Mutating a minibinder against a methyltransferase DNA binding domain

The target was a bacterial methylated-DNA-[protein]-cysteine S-methyltransferase DNA binding domain-containing protein.

Target sequence: MGLDRAAELMAVCERIPAGRVASYGMVGAEMGVSGLVAGKWLDRWGEQTCWWRVVGAKGYLLVARRDAGLAVVQRSMLEGEGVEFDEMGRVRGEYFVEGL

Starting binder sequence: MSEEEAEKFLDEVIEKYAKSLSEEEKEELRETVKKYRDELINVVKEAAEKGSLKEKLKVIMSKAPEYHKDPELKHLVRILAFIHEAFKEAAKQ

Modelled complex:
């Protein structure tokens, strides 16, 4: 059961192109769960995915709540792909995919 | 940036990153650095030659998505992120 969901999570996250982001809610909707559940699955199984492309719906890097160093990695990876942040540390809305 | 300056820059970045590590993790870091030191020095030198912070960041993080998929390269990915942060800090001055 959990391994099937981990494979599905990987497949969904792979749909996010380099230089774009999706919200936890978008990932969750594609898998038939809430953004909260998608976030827990990314924490548990997301290591092998493009997890850095998943952010809060308002553009915040929510991994900072549990690991400030990981938030540094996430921001660096996104900026390296050309993603821009506003002065409040949010991914700008133009980088969000329209859908998954 | 000279080879010597890039080595010093990299060593300071690695030292800063290592402060968060256990002694066992520091051993893993040492092996990673031994294997990838020349590549990391070249990343620092190439980034230093770019005129904009945006171009520096692209150079630094270009291979991070590939490296991130290999658990043995976790330290490498984090070093790259810390190099990125060091260039951002330097640009403030």
């Amino acid at each position: 059961m959990g391994l099937d969901r981990a494979a599905e999570l990987m497949a969904v996250c792979e749909r996010i192109p380099a230089g774009r982001v999706a919200s936890y809610g978008m990932v969750g909707a594609e898998m038939g769960v809430s953004g909260l559940v998608a976030g827990k699955w990314l924490d548990r199984w997301g290591e092998q995915t493009c997890w850095w492309r998943v952010v809060g719906a308002k553009g915040y890097l929510l991994v900072a709540r549990r690991d400030a160093g990981l938030a540094v990695v996430q921001r660096s990876m996104l900026e390296g792909e050309g993603v821009e942040f506003d002065e409040m540390g949010r991914v700008r809305g133009e980088y969000f995919v329209e859908g998954l | 940036m000279s080879e010597e300056e890039a080595e010093k820059f990299l060593d300071e970045v690695i030292e800063k990153y290592a402060k968060s590590l256990s002694e066992e993790e520091k051993e893993e870091l040492r092996e990673t650095v031994k294997k990838y030191r020349d590549e990391l020095i070249n990343v620092v030198k190439e980034a230093a030659e770019k005129g904009s912070l945006k171009e520096k960041l692209k150079v630094i993080m270009s291979k991070a998505p590939e490296y991130h998929k290999d658990p043995e390269l976790k330290h490498l990915v984090r070093i790259l992120a810390f190099i990125h942060e060091a260039f951002k800090e330097a640009a403030k001055q």

All structures and binding changes were predicted by computer, not measured.

The first step, K54V in the binder's third helix, was predicted to impair binding. Lys54 had only grazed target Glu84, yet the variant could not be placed reliably on the target. So faint a contact does not explain the result. The starting design remained the parent sequence, the best so far and the basis for the next step.

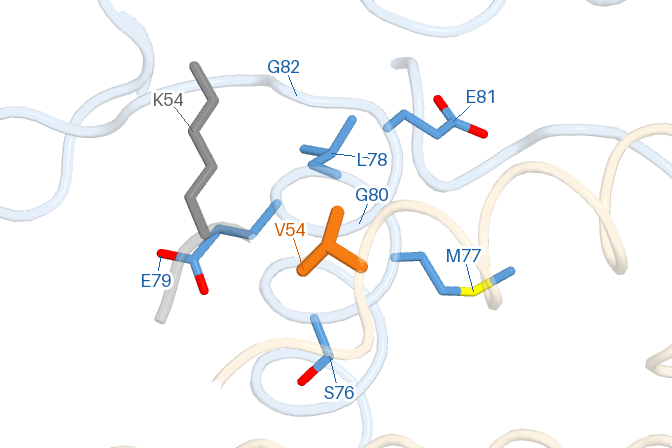
K54V is overlaid on the parent pose with target Ser76 to Gly82, the old side chain in gray, the new in orange and target residues in blue. The close-ups each come from a single predicted structure, whose polar contacts are dashed; the text follows the consensus of the predictions, so the two can differ.

Step two, A81V+K88V in the fourth helix, came out behind in the prediction and was dropped. Binder Ala81 had rested against target Val73, and binder Lys88 had formed a salt bridge with target Glu79. The variant's position was uncertain, but a branched valine may have crowded the first site, and it could not supply the charge at the second.

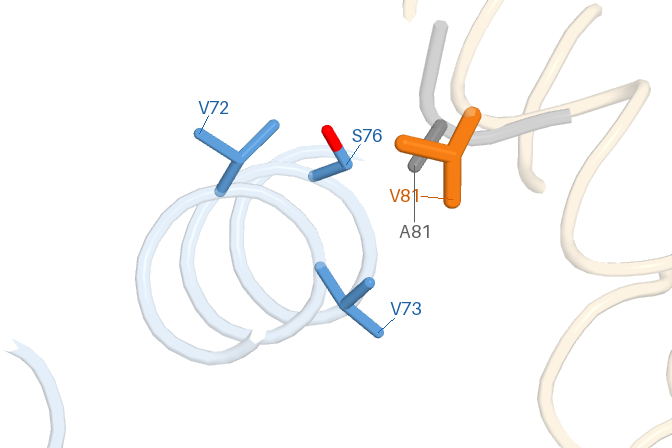
A81V is shown with target Val72, Val73 and Ser76.

In step three, L57Y+R78I was predicted to improve binding greatly. Binder Leu57 had scarcely reached target Gly80, whereas the longer tyrosine lay against both Gly80 and Met77. Binder Arg78 had skimmed the target surface, while isoleucine settled onto its Gly69 and Val73, a nonpolar patch that plausibly suits a hydrocarbon better than a charge. Elsewhere, binder Lys74 gained a salt bridge to target Asp67, although binder Met61 loosened from target Ser76 and Met77. Neither mutation could be credited separately, and both entered the parent sequence.

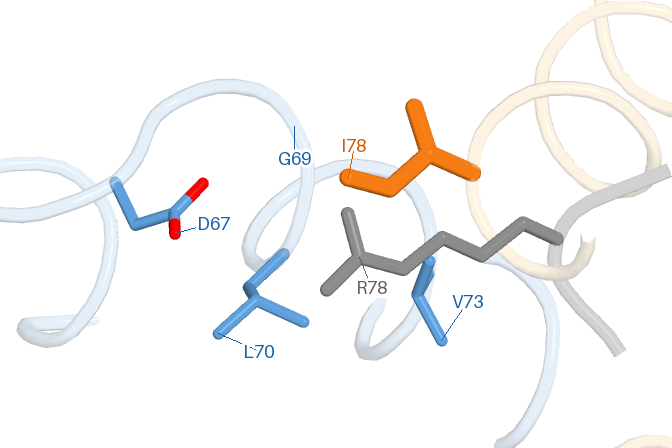
R78I is shown with target Asp67, Gly69, Leu70 and Val73.

Step four, K69L in a binder loop, was expected to give a weaker binder. Leucine leaned on target Gln48, which lysine had only brushed. However, binder His68 lost its hydrogen bond to the backbone of target Glu47 and its contact with target Trp52, and binder Ala64 left target Met77. These losses probably outweighed the local gain, and Lys69 was retained.

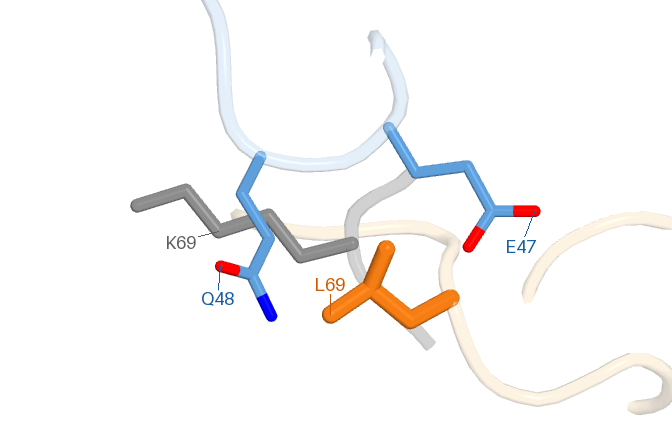
K69L is shown with target Glu47 and Gln48.

F82Y, the fifth step, came out ahead in the prediction and was kept. Either ring lay against target Val72, so the contacts do not reveal what the added hydroxyl contributed.

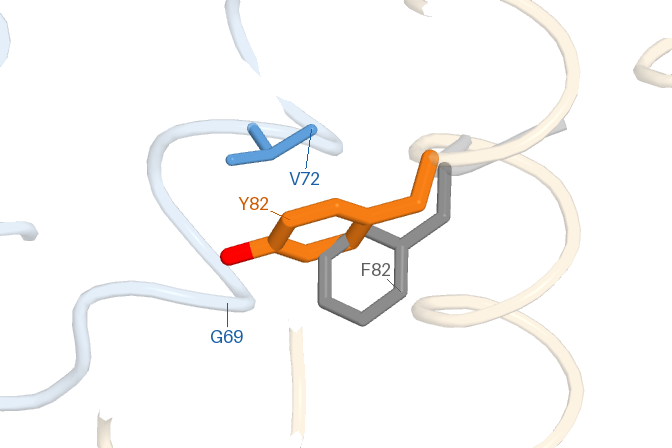
F82Y is shown with target Gly69 and Val72.

Step six introduced M61H+P65L into the third helix and was predicted to improve binding. Where Met61 had made only glancing contact, His61 fitted against target Met77, Gly80 and Glu81 and hydrogen bonded to Glu81. Its ring offers both a flat surface and polar nitrogens, a likely match for this mixed patch. Binder Pro65 had touched target Met77, whereas leucine met the large indole of target Trp52. The binder also shifted, bringing its Tyr57 from target Gly80 to Glu79 and breaking the salt bridge made by its Lys74. The two mutations were carried forward together.

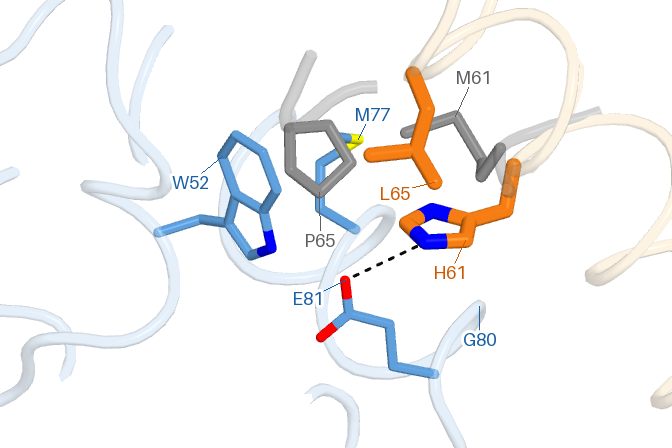
M61H+P65L is shown with target Trp52, Met77, Gly80 and Glu81, with the earlier binder overlaid on the new pose.

Step seven, L65V+Y82D, fell far behind in the prediction and was discarded. Binder Val65 still reached target Trp52, but Asp82 made no lasting contact where tyrosine had covered target Val72. Binder Ala64 and Ile78 also parted from target Met77 and Val73, respectively. A short, charged side chain is a poor partner for valine, although the smaller residue at position 65 may have contributed too.

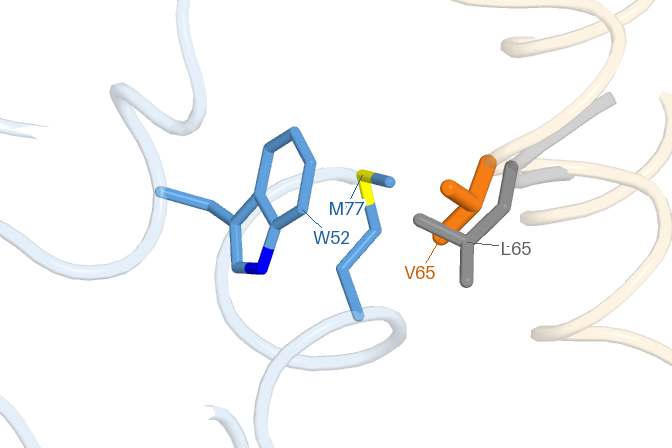
L65V is shown with target Trp52 and Met77.

In step eight, H61K+I78Y was expected to make a much weaker binder and was not kept. No dependable arrangement of the complex emerged. A flexible lysine may have failed to reproduce the histidine's fit against target Met77, Gly80 and Glu81, or tyrosine may have been too bulky for the isoleucine's place on target Val73.

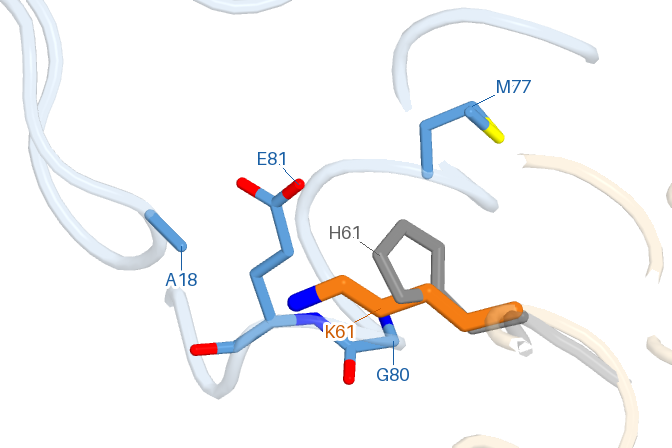
H61K is overlaid on the parent pose with target Met77, Gly80 and Glu81.

Step nine changed the same positions with H61S+I78L and was predicted to impair binding severely. Again the binder's placement was unresolved. Serine can hydrogen bond but lacks histidine's reach and surface, while leucine matches isoleucine in size but branches differently. Either difference could have mattered, and the parent sequence kept His61 and Ile78.

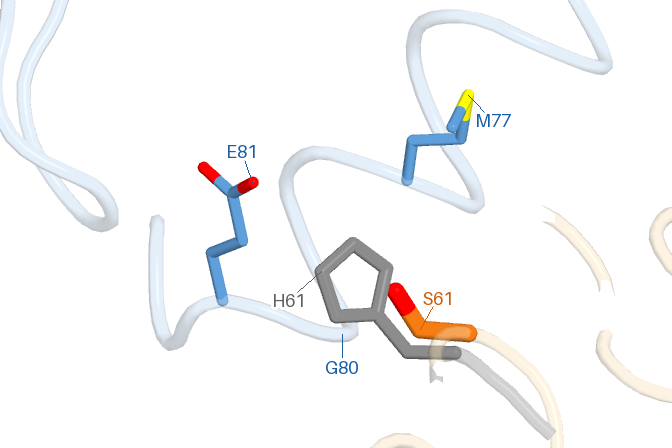
H61S is shown with target Met77, Gly80 and Glu81.

The tenth step, E85L+K88I, came out far behind in the prediction and was set aside. In the parent sequence, Glu85 sat near target Glu79 and Lys88 near target Arg75, both pairings of like charges. The mutations removed those binder charges, but with them went the salt bridge from Lys88 to target Glu79, and no convincing complex was modelled. This charged edge of the target may need polar partners despite some repulsion.

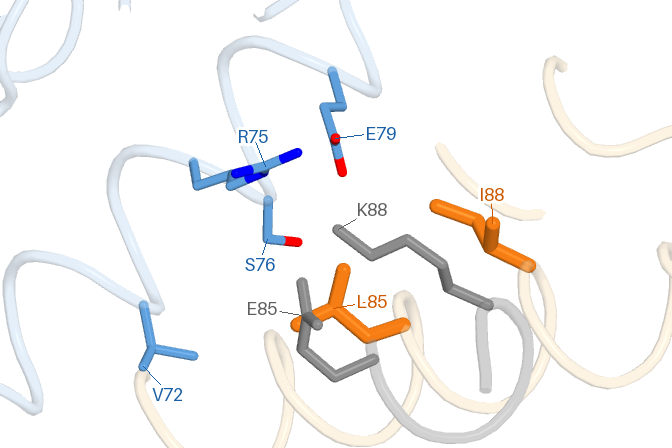
E85L+K88I is shown with target Val72, Arg75, Ser76 and Glu79.

A much weaker binder was expected from step eleven, V77I+K88Y. Binder Ile77 sat more fully on target Val73 than valine had, but Tyr88 found no stable partner, and binder Pro71 lost touch with target Gln48. Loss of the salt bridge to target Glu79 was a likely cause, since steps two and ten had also removed Lys88, although never alone. The parent sequence was unchanged.

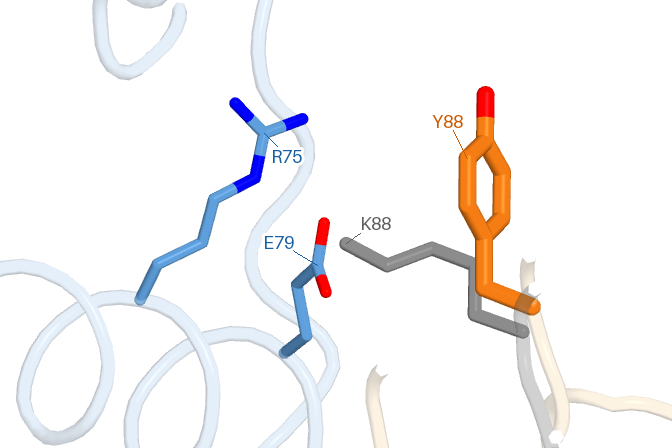
K88Y is shown with target Arg75 and Glu79.

Step twelve, H68V+A81F, was predicted to impair binding sharply and was rejected. Binder His68 had hydrogen bonded to the backbone of target Glu47 and Thr49 and lain against Gln48 and Trp52, and a valine side chain cannot form such bonds. Binder Ala81 had sat against target Val72 and Val73, where a phenyl ring might not fit. With no trustworthy model of the complex, both explanations remained open.

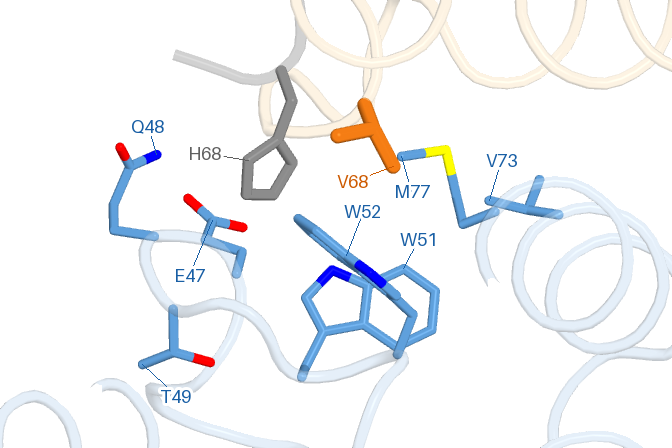
H68V is shown with target Glu47, Gln48, Thr49, Trp51 and Trp52.

With Y57L+L65Q, step thirteen finished far behind the parent sequence in the prediction. Leu57 lost the tyrosine's contact with target Glu79, and Gln65 still met target Trp52 but offered it a polar amide. Binder His68 also lost its hydrogen bond to target Thr49. Binder Lys74 regained its salt bridge to target Asp67 and binder His84 bonded to target Ser76, but these gains apparently did not compensate. Neither mutation was kept.

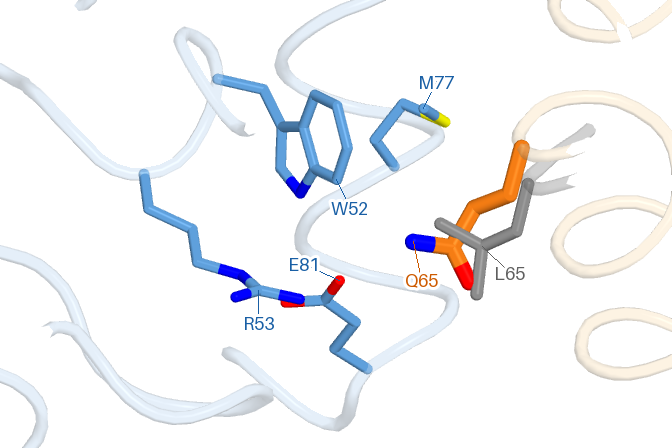
L65Q is shown with target Trp52, Arg53, Met77 and Glu81.

Step fourteen, H61F+E85K, was expected to yield a far weaker binder and was also dropped. Phenylalanine preserved a ring at position 61 but could not hydrogen bond to target Glu81. Lysine at position 85 might have attracted target Glu79, but it also added positive charge near binder Lys88. The variant had no well-defined position on the target, so these effects could not be separated.

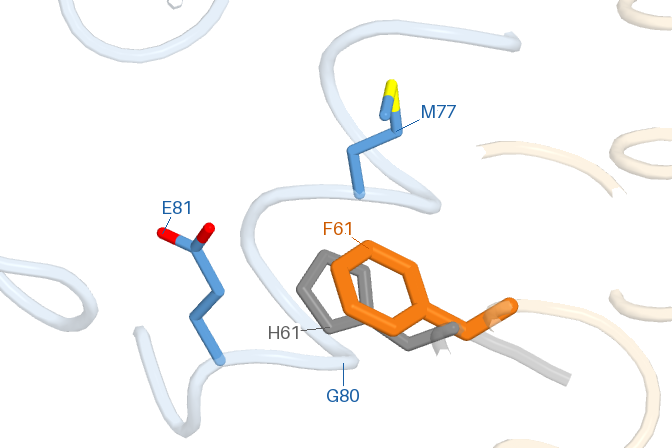
H61F is shown with target Met77, Gly80 and Glu81.

Step fifteen made A81F alone, which was predicted to impair binding greatly. The close fit of alanine against target Val72 and Val73 gave way to an uncertain complex, suggesting too little room for a ring. This mutation was thus enough to account for step twelve, leaving the effect of H68V unknown. It was not adopted.

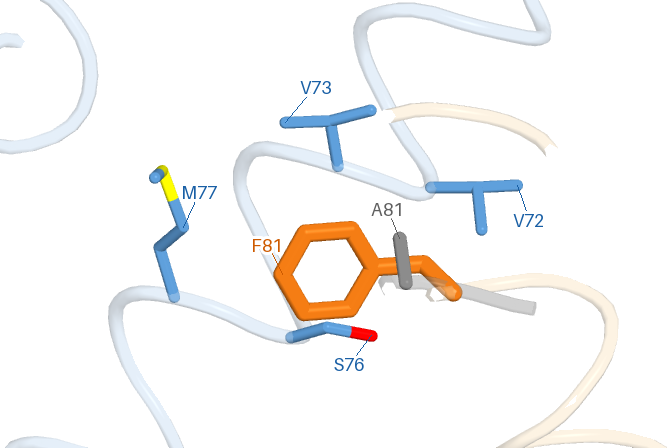
A81F is shown with target Val72, Val73, Ser76 and Met77.

Step sixteen, V77F+A81G, came out ahead in the prediction and was adopted. Binder Val77 had hardly reached target Val73, whereas phenylalanine spanned the hydrophobic side chains of target Trp51, Val73 and Met77. Gly81 kept only light contact with the target. Binder Ile78 moved from target Val73 to Gly69 and Leu70, and binder Lys69 met target Gln48. Glycine may have made room for the large ring one helical turn away, but neither mutation was tested alone.

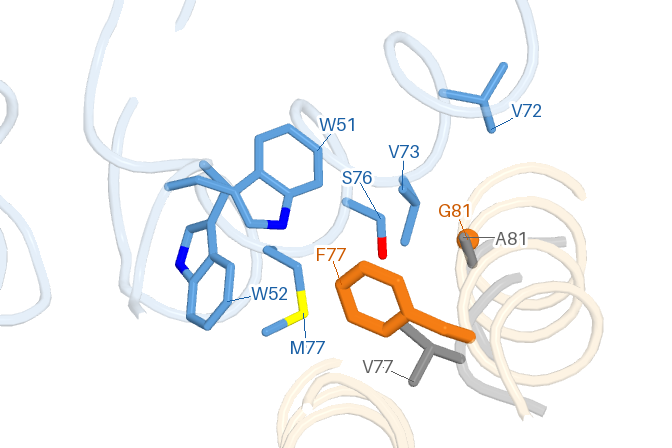
V77F+A81G is shown with target Trp51, Val72, Val73, Ser76 and Met77.

The best design overall therefore carried L57Y+M61H+P65L+V77F+R78I+A81G+F82Y. Its interface was modelled with confidence, and it was expected to be a much stronger binder than the starting design.

Final binder sequence: MSEEEAEKFLDEVIEKYAKSLSEEEKEELRETVKKYRDELINVVKEAAEKGSLKEKYKVIHSKALEYHKDPELKHLFIILGYIHEAFKEAAKQ

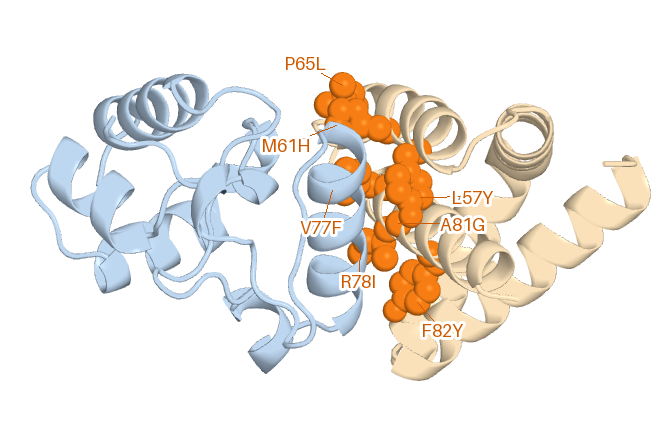
The final complex is shown with the target in pale blue, the binder in pale orange and the mutated side chains as orange spheres.

For this target, the predictions favored nonpolar and aromatic side chains from the binder's third and fourth helices over the hydrophobic surface. Binder Leu65 covered target Trp52 and Met77, Phe77 covered target Trp51, Val73 and Met77, Ile78 lay on target Gly69 and Leu70, and Tyr82 on target Val72. Around these they favored side chains with polar groups: His61 bonded to target Glu81, His84 bonded to target Ser76 and Glu79, Tyr57 and a positive Lys88 beside target Glu79, and His68 and Lys69 along target Thr49 and Gln48.

The predictions argued most directly against a bulky residue at binder position 81, where alanine or glycine was accommodated, and against valine at 54 or leucine at 69. On the less certain evidence of paired mutations, they also disfavored replacing His61 or Lys88, placing a smaller or polar residue at 65, and putting a negative charge at 82.